Mutational analysis of a minibinder against a Prevotella winged helix-turn-helix domain

The binder covered a mostly helical surface on a winged helix-turn-helix domain from Prevotella, where exposed aromatic side chains lay among polar and charged ones. Effects on binding were inferred from computed models of the complex, so neither structures nor outcomes were measured.

Target sequence: MVEKKNVTKTTTKRTATKKACVKKAPVKVDLSSENVGFKAGDVYNALVAENRGLAVSEIAKTANISIEEAYLGIGWLLKEGKINSEDEKLVLA

Starting binder, 89 residues: SALLSPEDRRILRRLWRKYYGKAYKNEDLERFKGSPVFRRLKREIKGLKSRALAEQFVQQLRIVSSSDSEKSRILRAIADDLQAVVEAN

Here is the predicted structure of the unmutated complex.
């Protein structure tokens, strides 16, 4: 049975109309160690997949996680010694 | 590749959310390793669609657990036991 994605069907027309400027309440990130630890795995896997140093924004994009989540995972991996910082990029240790 | 498909990532995340915190709740590691919770985790690992996905769960435990903390020691010990399950399967 095909899993139904609620998104695939709805785009009523879209004109992009109201682009709210910016500010919005900050996205709430789940700060539990279970979630942050999973995001650390996401960060690690992104670095393995690209096999080069990545800036934080590149990590977030490759892993498909937010910038905030990328920083949390990076902090975890730095503490564990799995990555290093070089020239404003993160590299596998 | 090291990046998981969206479906595989959802499967791993579900297992992670279900079991990650339970490893620490026991008074000691040996009690956890004999528990119904760990037996169910082993069964779910054996039931994953591929050995590679099971190995990715074990790798996730190791990625987060290199330090000398008690939490890291427990996670690594669990990873070792699960690796043995994966290899025997």
């Amino acid at each position: 049975m095909v899993e139904k994605k609620n998104v695939t069907k709805t785009t009523t027309k879209r004109t992009a109309t109201k682009k709210a400027c910016v500010k919005k309440a900050p996205v709430k990130v789940d700060l539990s160690s279970e979630n942050v630890g999973f995001k650390a795995g996401d960060v690690y896997n992104a670095l393995v997949a690209e096999n080069r140093g990545l800036a934080v924004s590149e990590i977030a994009k490759t892993a498909n996680i937010s910038i905030e989540e990328a920083y949390l995972g990076i902090g975890w991996l730095l503490k564990e010694g799995k990555i290093n910082s070089e020239d404003e990029k993160l590299v596998l240790a | 590749s090291a990046l998981l498909s969206p479906e595989d990532r959802r499967i791993l995340r579900r297992l992670w959310r279900k079991y990650y915190g339970k490893a620490y709740k026991n008074e000691d590691l040996e009690r956890f390793k004999g528990s119904p919770v760990f037996r169910r985790l082993k069964r779910e690992i054996k039931g994953l669609k591929s050995r590679a996905l099971a190995e990715q769960f074990v790798q996730q435990l190791r990625i987060v657990s290199s330090s000398d903390s008690e939490k890291s020691r427990i996670l690594r010990a669990i990873a070792d036991d699960l690796q043995a399950v994966v290899e025997a399967n």

Initially, binder helix 1 lay along target Ser33 to Asp42, with Arg9, Leu12, Arg13 and Trp16 gathered around target Phe38. Helix 4 met target Gly37, Phe38, Gly41, Tyr44 and Trp76, the following loop reached target Glu80 and Lys82, and the N-terminus rested on target Asn45, Val48 and Ala49. Each mutant was built from and compared with the reference, the best design up to that point. Residues are the binder's unless assigned to the target.

1. With p.Glu70Pro and p.Asp80Asn, predicted affinity rose. Neither helix 5 position had a lasting target contact before or after, so contacts did not explain the gain. Both mutations were carried forward.

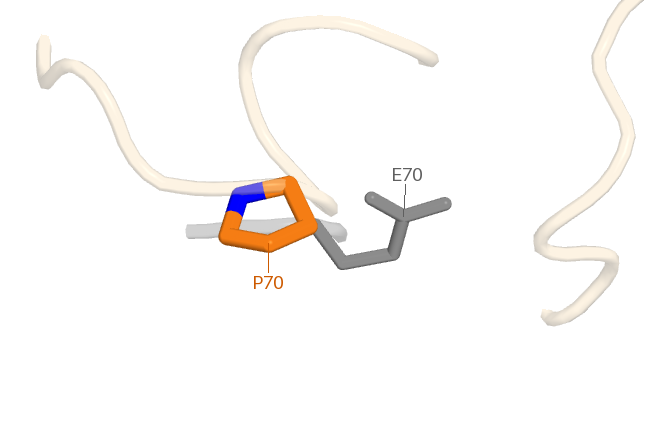
The site of p.Glu70Pro, with the old side chain gray and the new one orange; target residues, blue in these close-ups, are too distant to appear. These views use one predicted model apiece and draw its polar contacts as dashes; the description keeps to bonds found in a majority of the models.

2. The pair p.Leu3Glu and p.Ser66Leu scored far below the reference, and the complex could not be modelled reliably. Leu3 had rested against target Asn45 and Ala49, while the Ser66 backbone had hydrogen-bonded to target Glu80. Charge at the first loop site or bulk at the second may have been poorly accommodated.

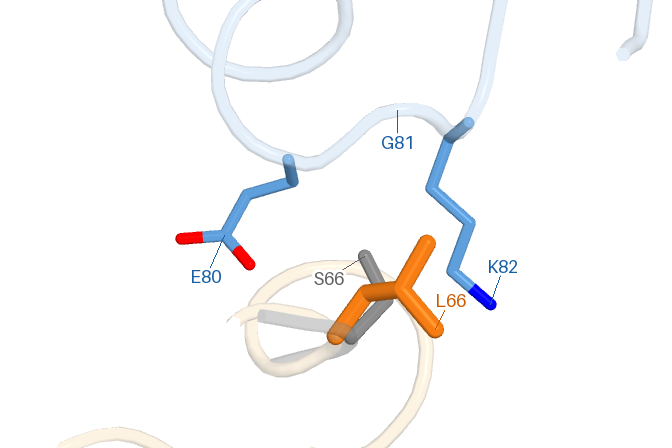
p.Ser66Leu beside target Glu80, Gly81 and Lys82.

3. Combining p.Gln60Thr with p.Ser65Asp was predicted to be strongly deleterious. In helix 4, Gln60 had contacted target Phe38 and hydrogen-bonded to the target Gly37 backbone; the shorter threonine only grazed Phe38. Asp65 formed a salt bridge with target Lys82, which apparently could not offset this and the contacts lost at Ala2 and Ser66.

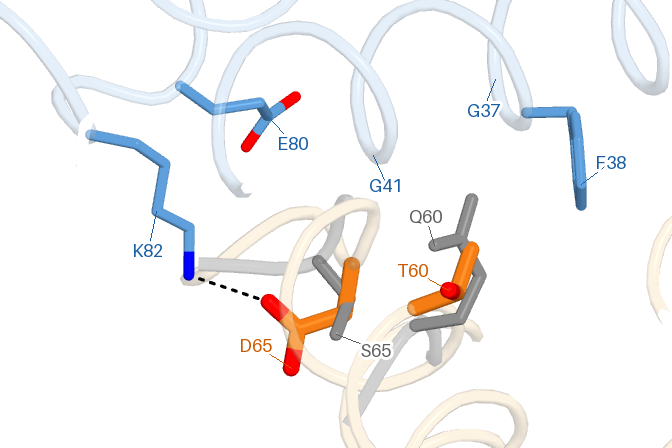
p.Gln60Thr and p.Ser65Asp with target Gly37, Phe38, Glu80 and Lys82.

4. The mutant carrying p.Arg9Gln and p.Gln56Asp was predicted to bind much worse, with no dependable placement on the target. Arg9 had lain against target Phe38 and formed a salt bridge with target Asp42, which neutral glutamine cannot do. Gln56 had merely brushed target Asn45, making Arg9 the likelier loss.

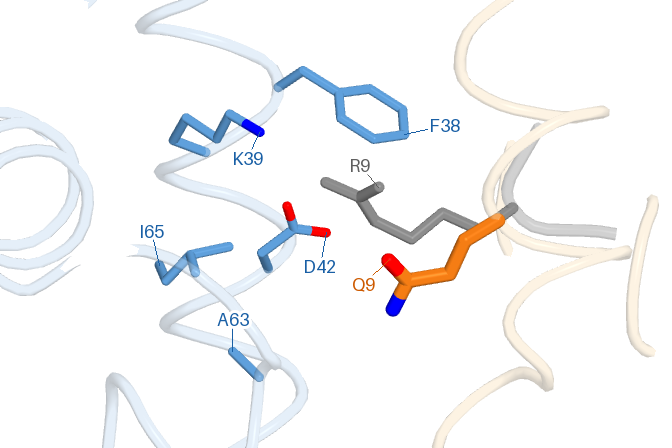
p.Arg9Gln near target Phe38, Lys39 and Asp42.

5. Predicted affinity fell steeply with p.Ala2Leu and p.Arg9Met, and the binding mode was uncertain. Methionine retained a long nonpolar chain but offered no charge to target Asp42. Leucine might also have crowded target Asn45 and Val48, where the small Ala2 had fitted.

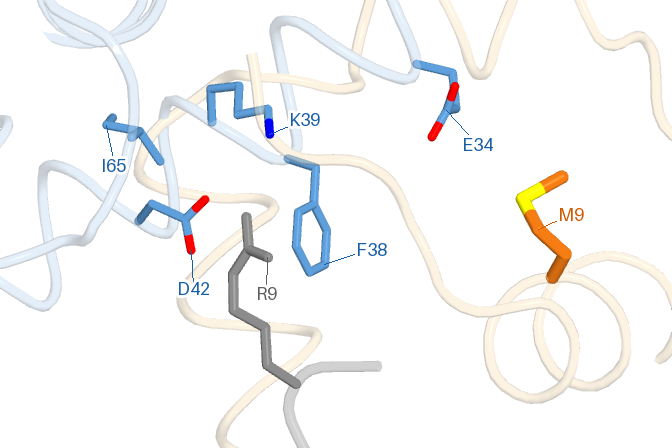
p.Arg9Met, overlaid on the reference pose, near target Phe38, Lys39 and Asp42.

6. Together, p.Arg9Ile, p.Leu12Ile, p.Arg17Leu and p.Ser65Gly were expected to hurt greatly. No reliable complex emerged. The mutations removed the salt bridges from Arg9 and Arg17 to target Asp42 and Glu34, respectively, and reshaped two side chains touching target Phe38. Ser65 had made only marginal contact. Arg9 was again implicated, though not isolated.

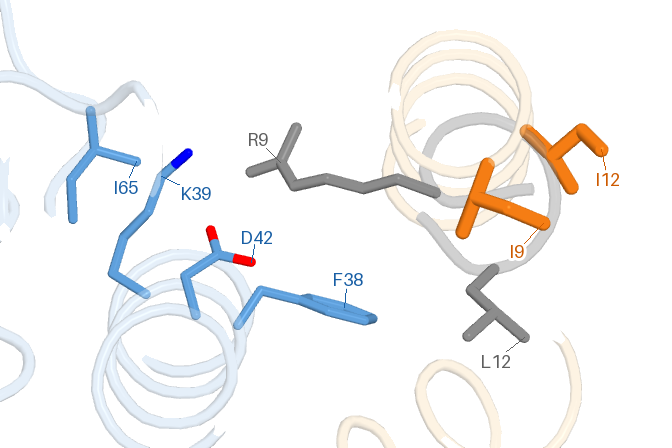
p.Arg9Ile and p.Leu12Ile around target Phe38, Lys39 and Asp42.

7. A mutant with p.Ala2Ser and p.Gln56His scored below the reference. Ser2 kept the contacts with target Asn45 and Val48 and added hydrogen bonds to the target backbone at Asn45 and Ala49. His56, like glutamine, scarcely reached target Asn45. The contacts left the decline unexplained.

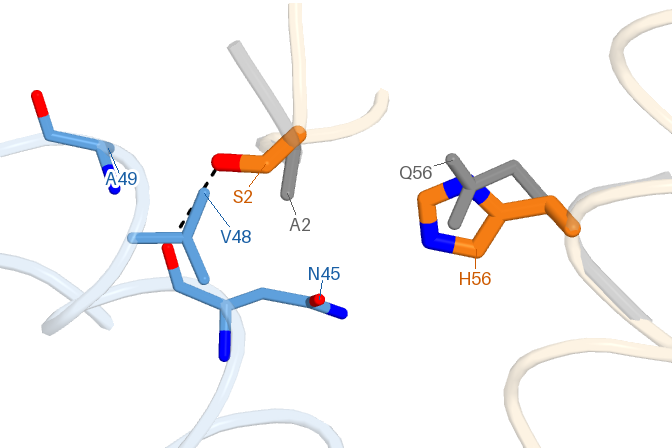
p.Ala2Ser and p.Gln56His near target Asn45, Val48 and Ala49.

8. The set p.Tyr20Phe, p.Tyr24Glu and p.Gln59Asn was predicted to be beneficial. In helix 1, Phe20 preserved tyrosine's contacts with target Ser33 and Glu34 and also reached target Trp76. Glu24 hydrogen-bonded to target Ser33, where tyrosine had made no stable contact, while position 59 remained unengaged. Ser72 also gained a hydrogen bond to target Glu80. The broader interface plausibly accounted for the gain, and all three mutations entered the reference.

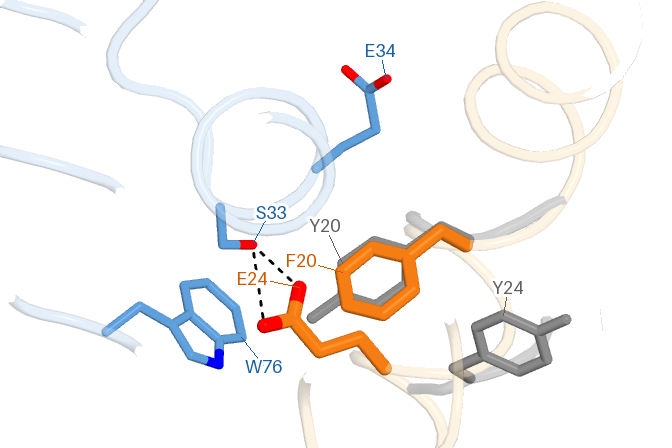
p.Tyr20Phe and p.Tyr24Glu beside target Ser33, Glu34 and Trp76.

9. Introducing p.Pro6Ala, p.Asn26Ser and p.Glu27Pro caused a large fall in predicted affinity. None of these positions engaged the target in either form, yet Arg9 left target Phe38 and Trp16 lost its hydrogen bond to the target Glu34 backbone, while other contacts formed. Because proline restricts the backbone, removing or adding one may have repositioned helix 1.

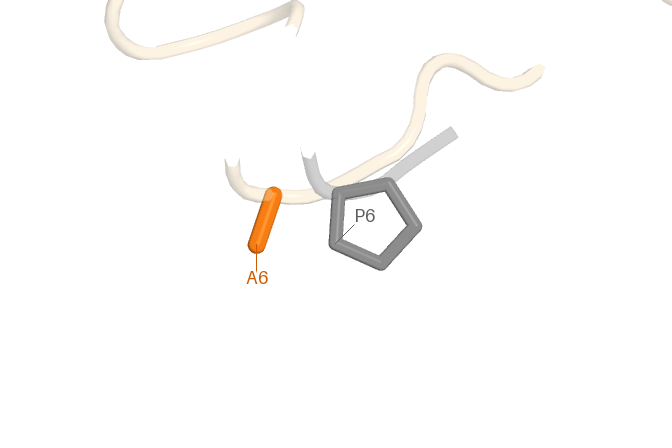
p.Pro6Ala, with no target residue close enough to draw.

10. With p.Arg13Ile, p.Val64Met and p.Ser67Tyr, the binder scored far below the reference, and its pose shifted. Ile13 still touched target Phe38 but lacked arginine's hydrogen bond to target Asn35. Met64 gave up valine's contact and backbone hydrogen bond with target Trp76, and Tyr67 traded hydrogen bonds to target Glu80 for contact with that tryptophan. The larger side chains may have displaced helix 4 and its loop.

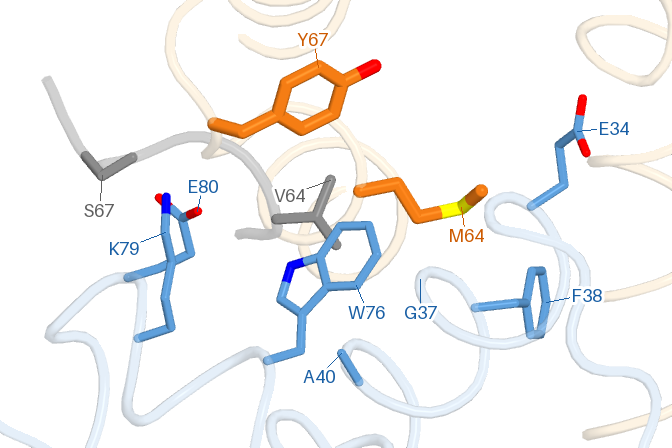
p.Val64Met and p.Ser67Tyr with target Gly37, Phe38, Trp76 and Glu80.

11. The mutant combining p.Asn26Ser, p.Gln60Leu, p.Lys71Arg and p.Ile74His was predicted to bind better. Unlike the lysine, Arg71 in helix 5 lay against target Trp76 and formed a salt bridge with target Glu80, a pairing suited to its flat, charged guanidinium group. Leu60 maintained contact with target Phe38 through a nonpolar side chain. Positions 26 and 74 stayed out of contact. All four were retained, their separate contributions unresolved.

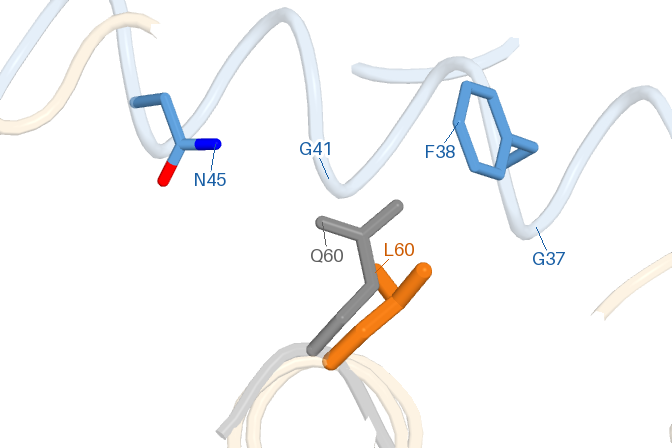
p.Gln60Leu near target Gly37, Phe38, Gly41 and Asn45.

12. The pair p.Pro6Ala and p.Glu30Ala was predicted to be severely deleterious. Neither site bound the target directly, but Phe20 lost its hold on target Ser33, Glu34 and Trp76, while Arg13 and Arg17 gained salt bridges to target Glu34. Both mutants lacking Pro6 thus rearranged the helix 1 contacts, suggesting that this proline helps set the helix in place.

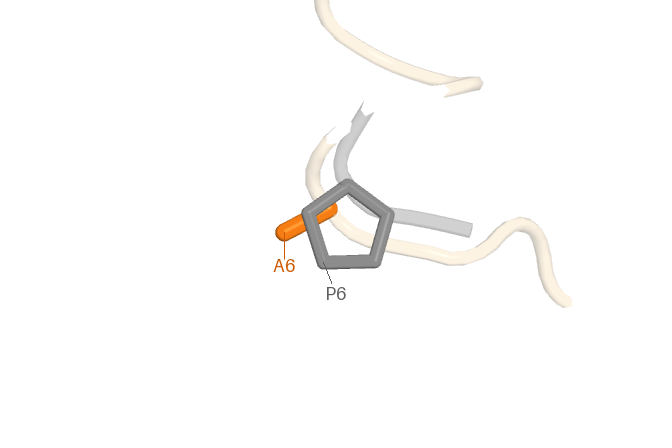
The p.Pro6Ala site, with no target residue in drawing range.

13. Predicted affinity dropped sharply with p.Lys25Gln, p.Ile63Met and p.Arg71Gln, and the binder could not be placed with confidence. Lys25 had had no regular target partner. Glutamine could not reproduce the Arg71 salt bridge to target Glu80, and flexible methionine may have fitted target Tyr44 less well than the branched Ile63 of helix 4.

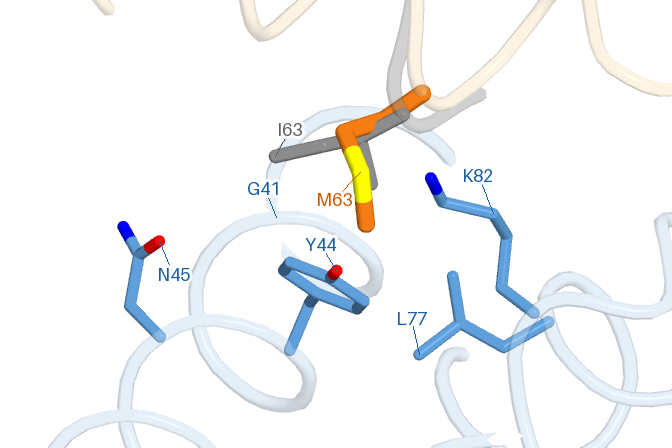
p.Ile63Met, overlaid on the reference pose, near target Gly41, Tyr44 and Asn45.

14. The mutations p.Leu60Gln and p.Val64Leu were together expected to hurt considerably. Gln60 hydrogen-bonded to the target Gly37 backbone, but Leu64 abandoned target Trp76 for Phe38, from which Arg9 and Leu12 withdrew. Since earlier references had tolerated Gln60, and Met64 had also lost target Trp76, excess bulk at position 64 was the more probable cause.

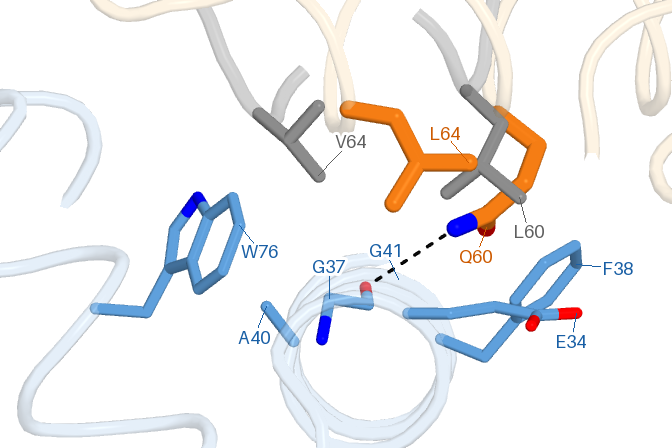
p.Val64Leu and p.Leu60Gln with target Gly37, Phe38 and Trp76.

15. A mutant bearing p.Arg13Tyr, p.Trp16Val, p.Ser65Lys and p.Ser66Arg was predicted to bind far worse and had no trustworthy docked structure. Arg13 and Trp16 had both contacted target Phe38, and valine could hardly span target Glu34 and Phe38 as tryptophan had. The two new positive charges in the loop may also have been repelled by target Lys82, which Ser66 had touched.

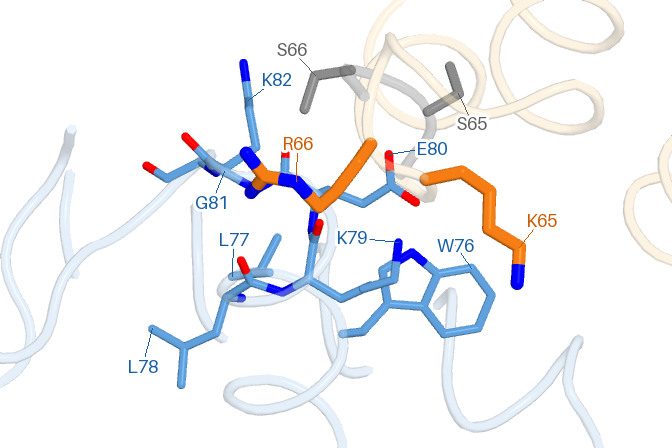
p.Ser66Arg and p.Ser65Lys, overlaid on the reference pose, near target Lys79, Glu80 and Lys82.

16. With p.Arg13Lys, p.Phe20Tyr and p.Glu24Leu, predicted affinity fell. Lys13 and Tyr20 reproduced their predecessors' contacts, but nonpolar Leu24 could not hydrogen-bond to target Ser33. Arg71 also disengaged from target Trp76 and Glu80. These losses probably outweighed a new salt bridge between Arg17 and target Asp30.

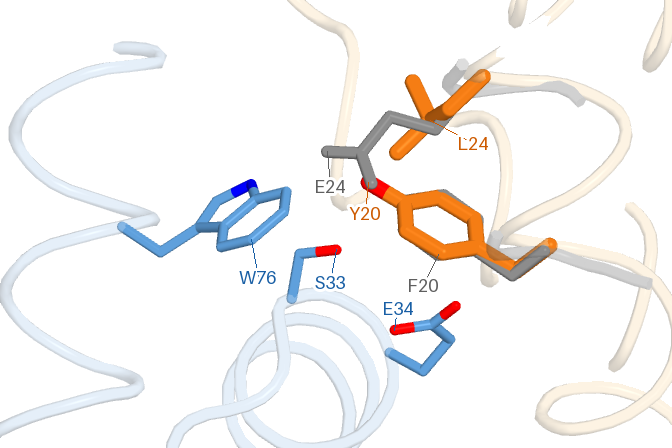
p.Phe20Tyr and p.Glu24Leu beside target Ser33, Glu34 and Trp76.

17. The combination of p.Phe20Tyr, p.Ser26Asn, p.Ser66Ala and p.Asn80Asp was predicted to be neutral. Tyr20 touched only target Glu34, and Arg71 left target Trp76, suggesting that these contacts with the tryptophan were dispensable here. Ala66 kept the backbone hydrogen bond to target Glu80, which needs no side-chain hydroxyl. Binder positions 26 and 80 remained unengaged. The reference was unchanged.

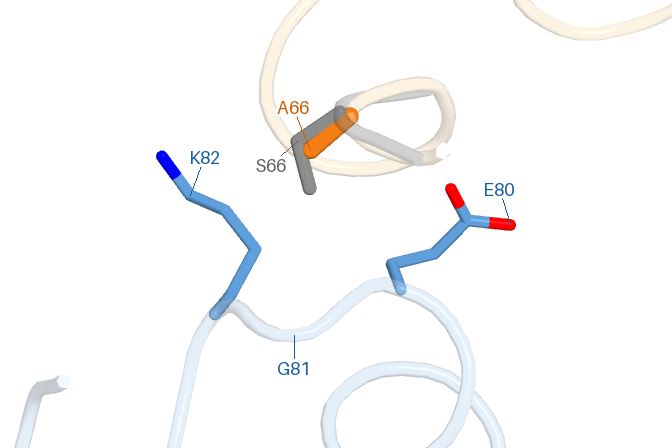
p.Ser66Ala beside target Glu80, Gly81 and Lys82.

The best design was mutant 11, which accumulated the mutations from mutants 1, 8 and 11. It scored far above the starting binder, with a confidently modelled interface.

Final binder: SALLSPEDRRILRRLWRKYFGKAEKSEDLERFKGSPVFRRLKREIKGLKSRALAEQFVNLLRIVSSSDSPRSRHLRAIANDLQAVVEAN

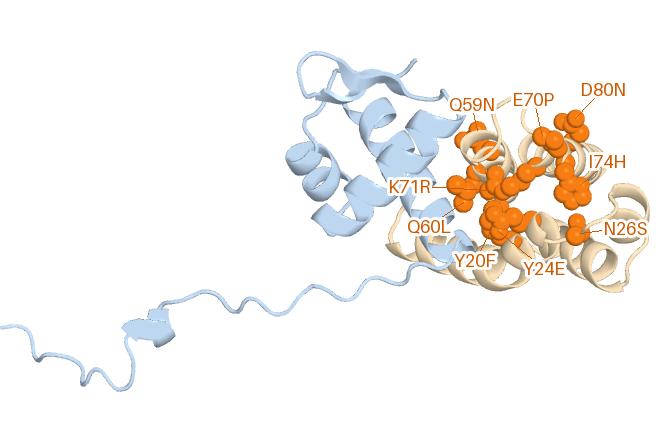
The final complex, with the target pale blue, the binder pale orange and side chains differing from the start as orange spheres.

Although no mutation was tested alone, the predictions favored surrounding target Phe38 with Arg9, Leu12, Arg13, Trp16 and Leu60, with a positive charge at position 9 for target Asp42. They favored branched Ile63 against target Tyr44 and compact Val64 between target Gly37 and Trp76. Target Glu80 was best served by small residues at 66 and 67, alongside Arg71 and Ser72. At the edges, the preferred residues were Ala2 and Leu3 near target Asn45, an aromatic ring at 20, and a hydrogen-bonding glutamate at 24 for target Ser33. The predictions argued against neutralizing Arg9, shrinking Trp16, enlarging positions 64, 66 or 67, and replacing Pro6, even where a mutant gained hydrogen bonds or salt bridges elsewhere.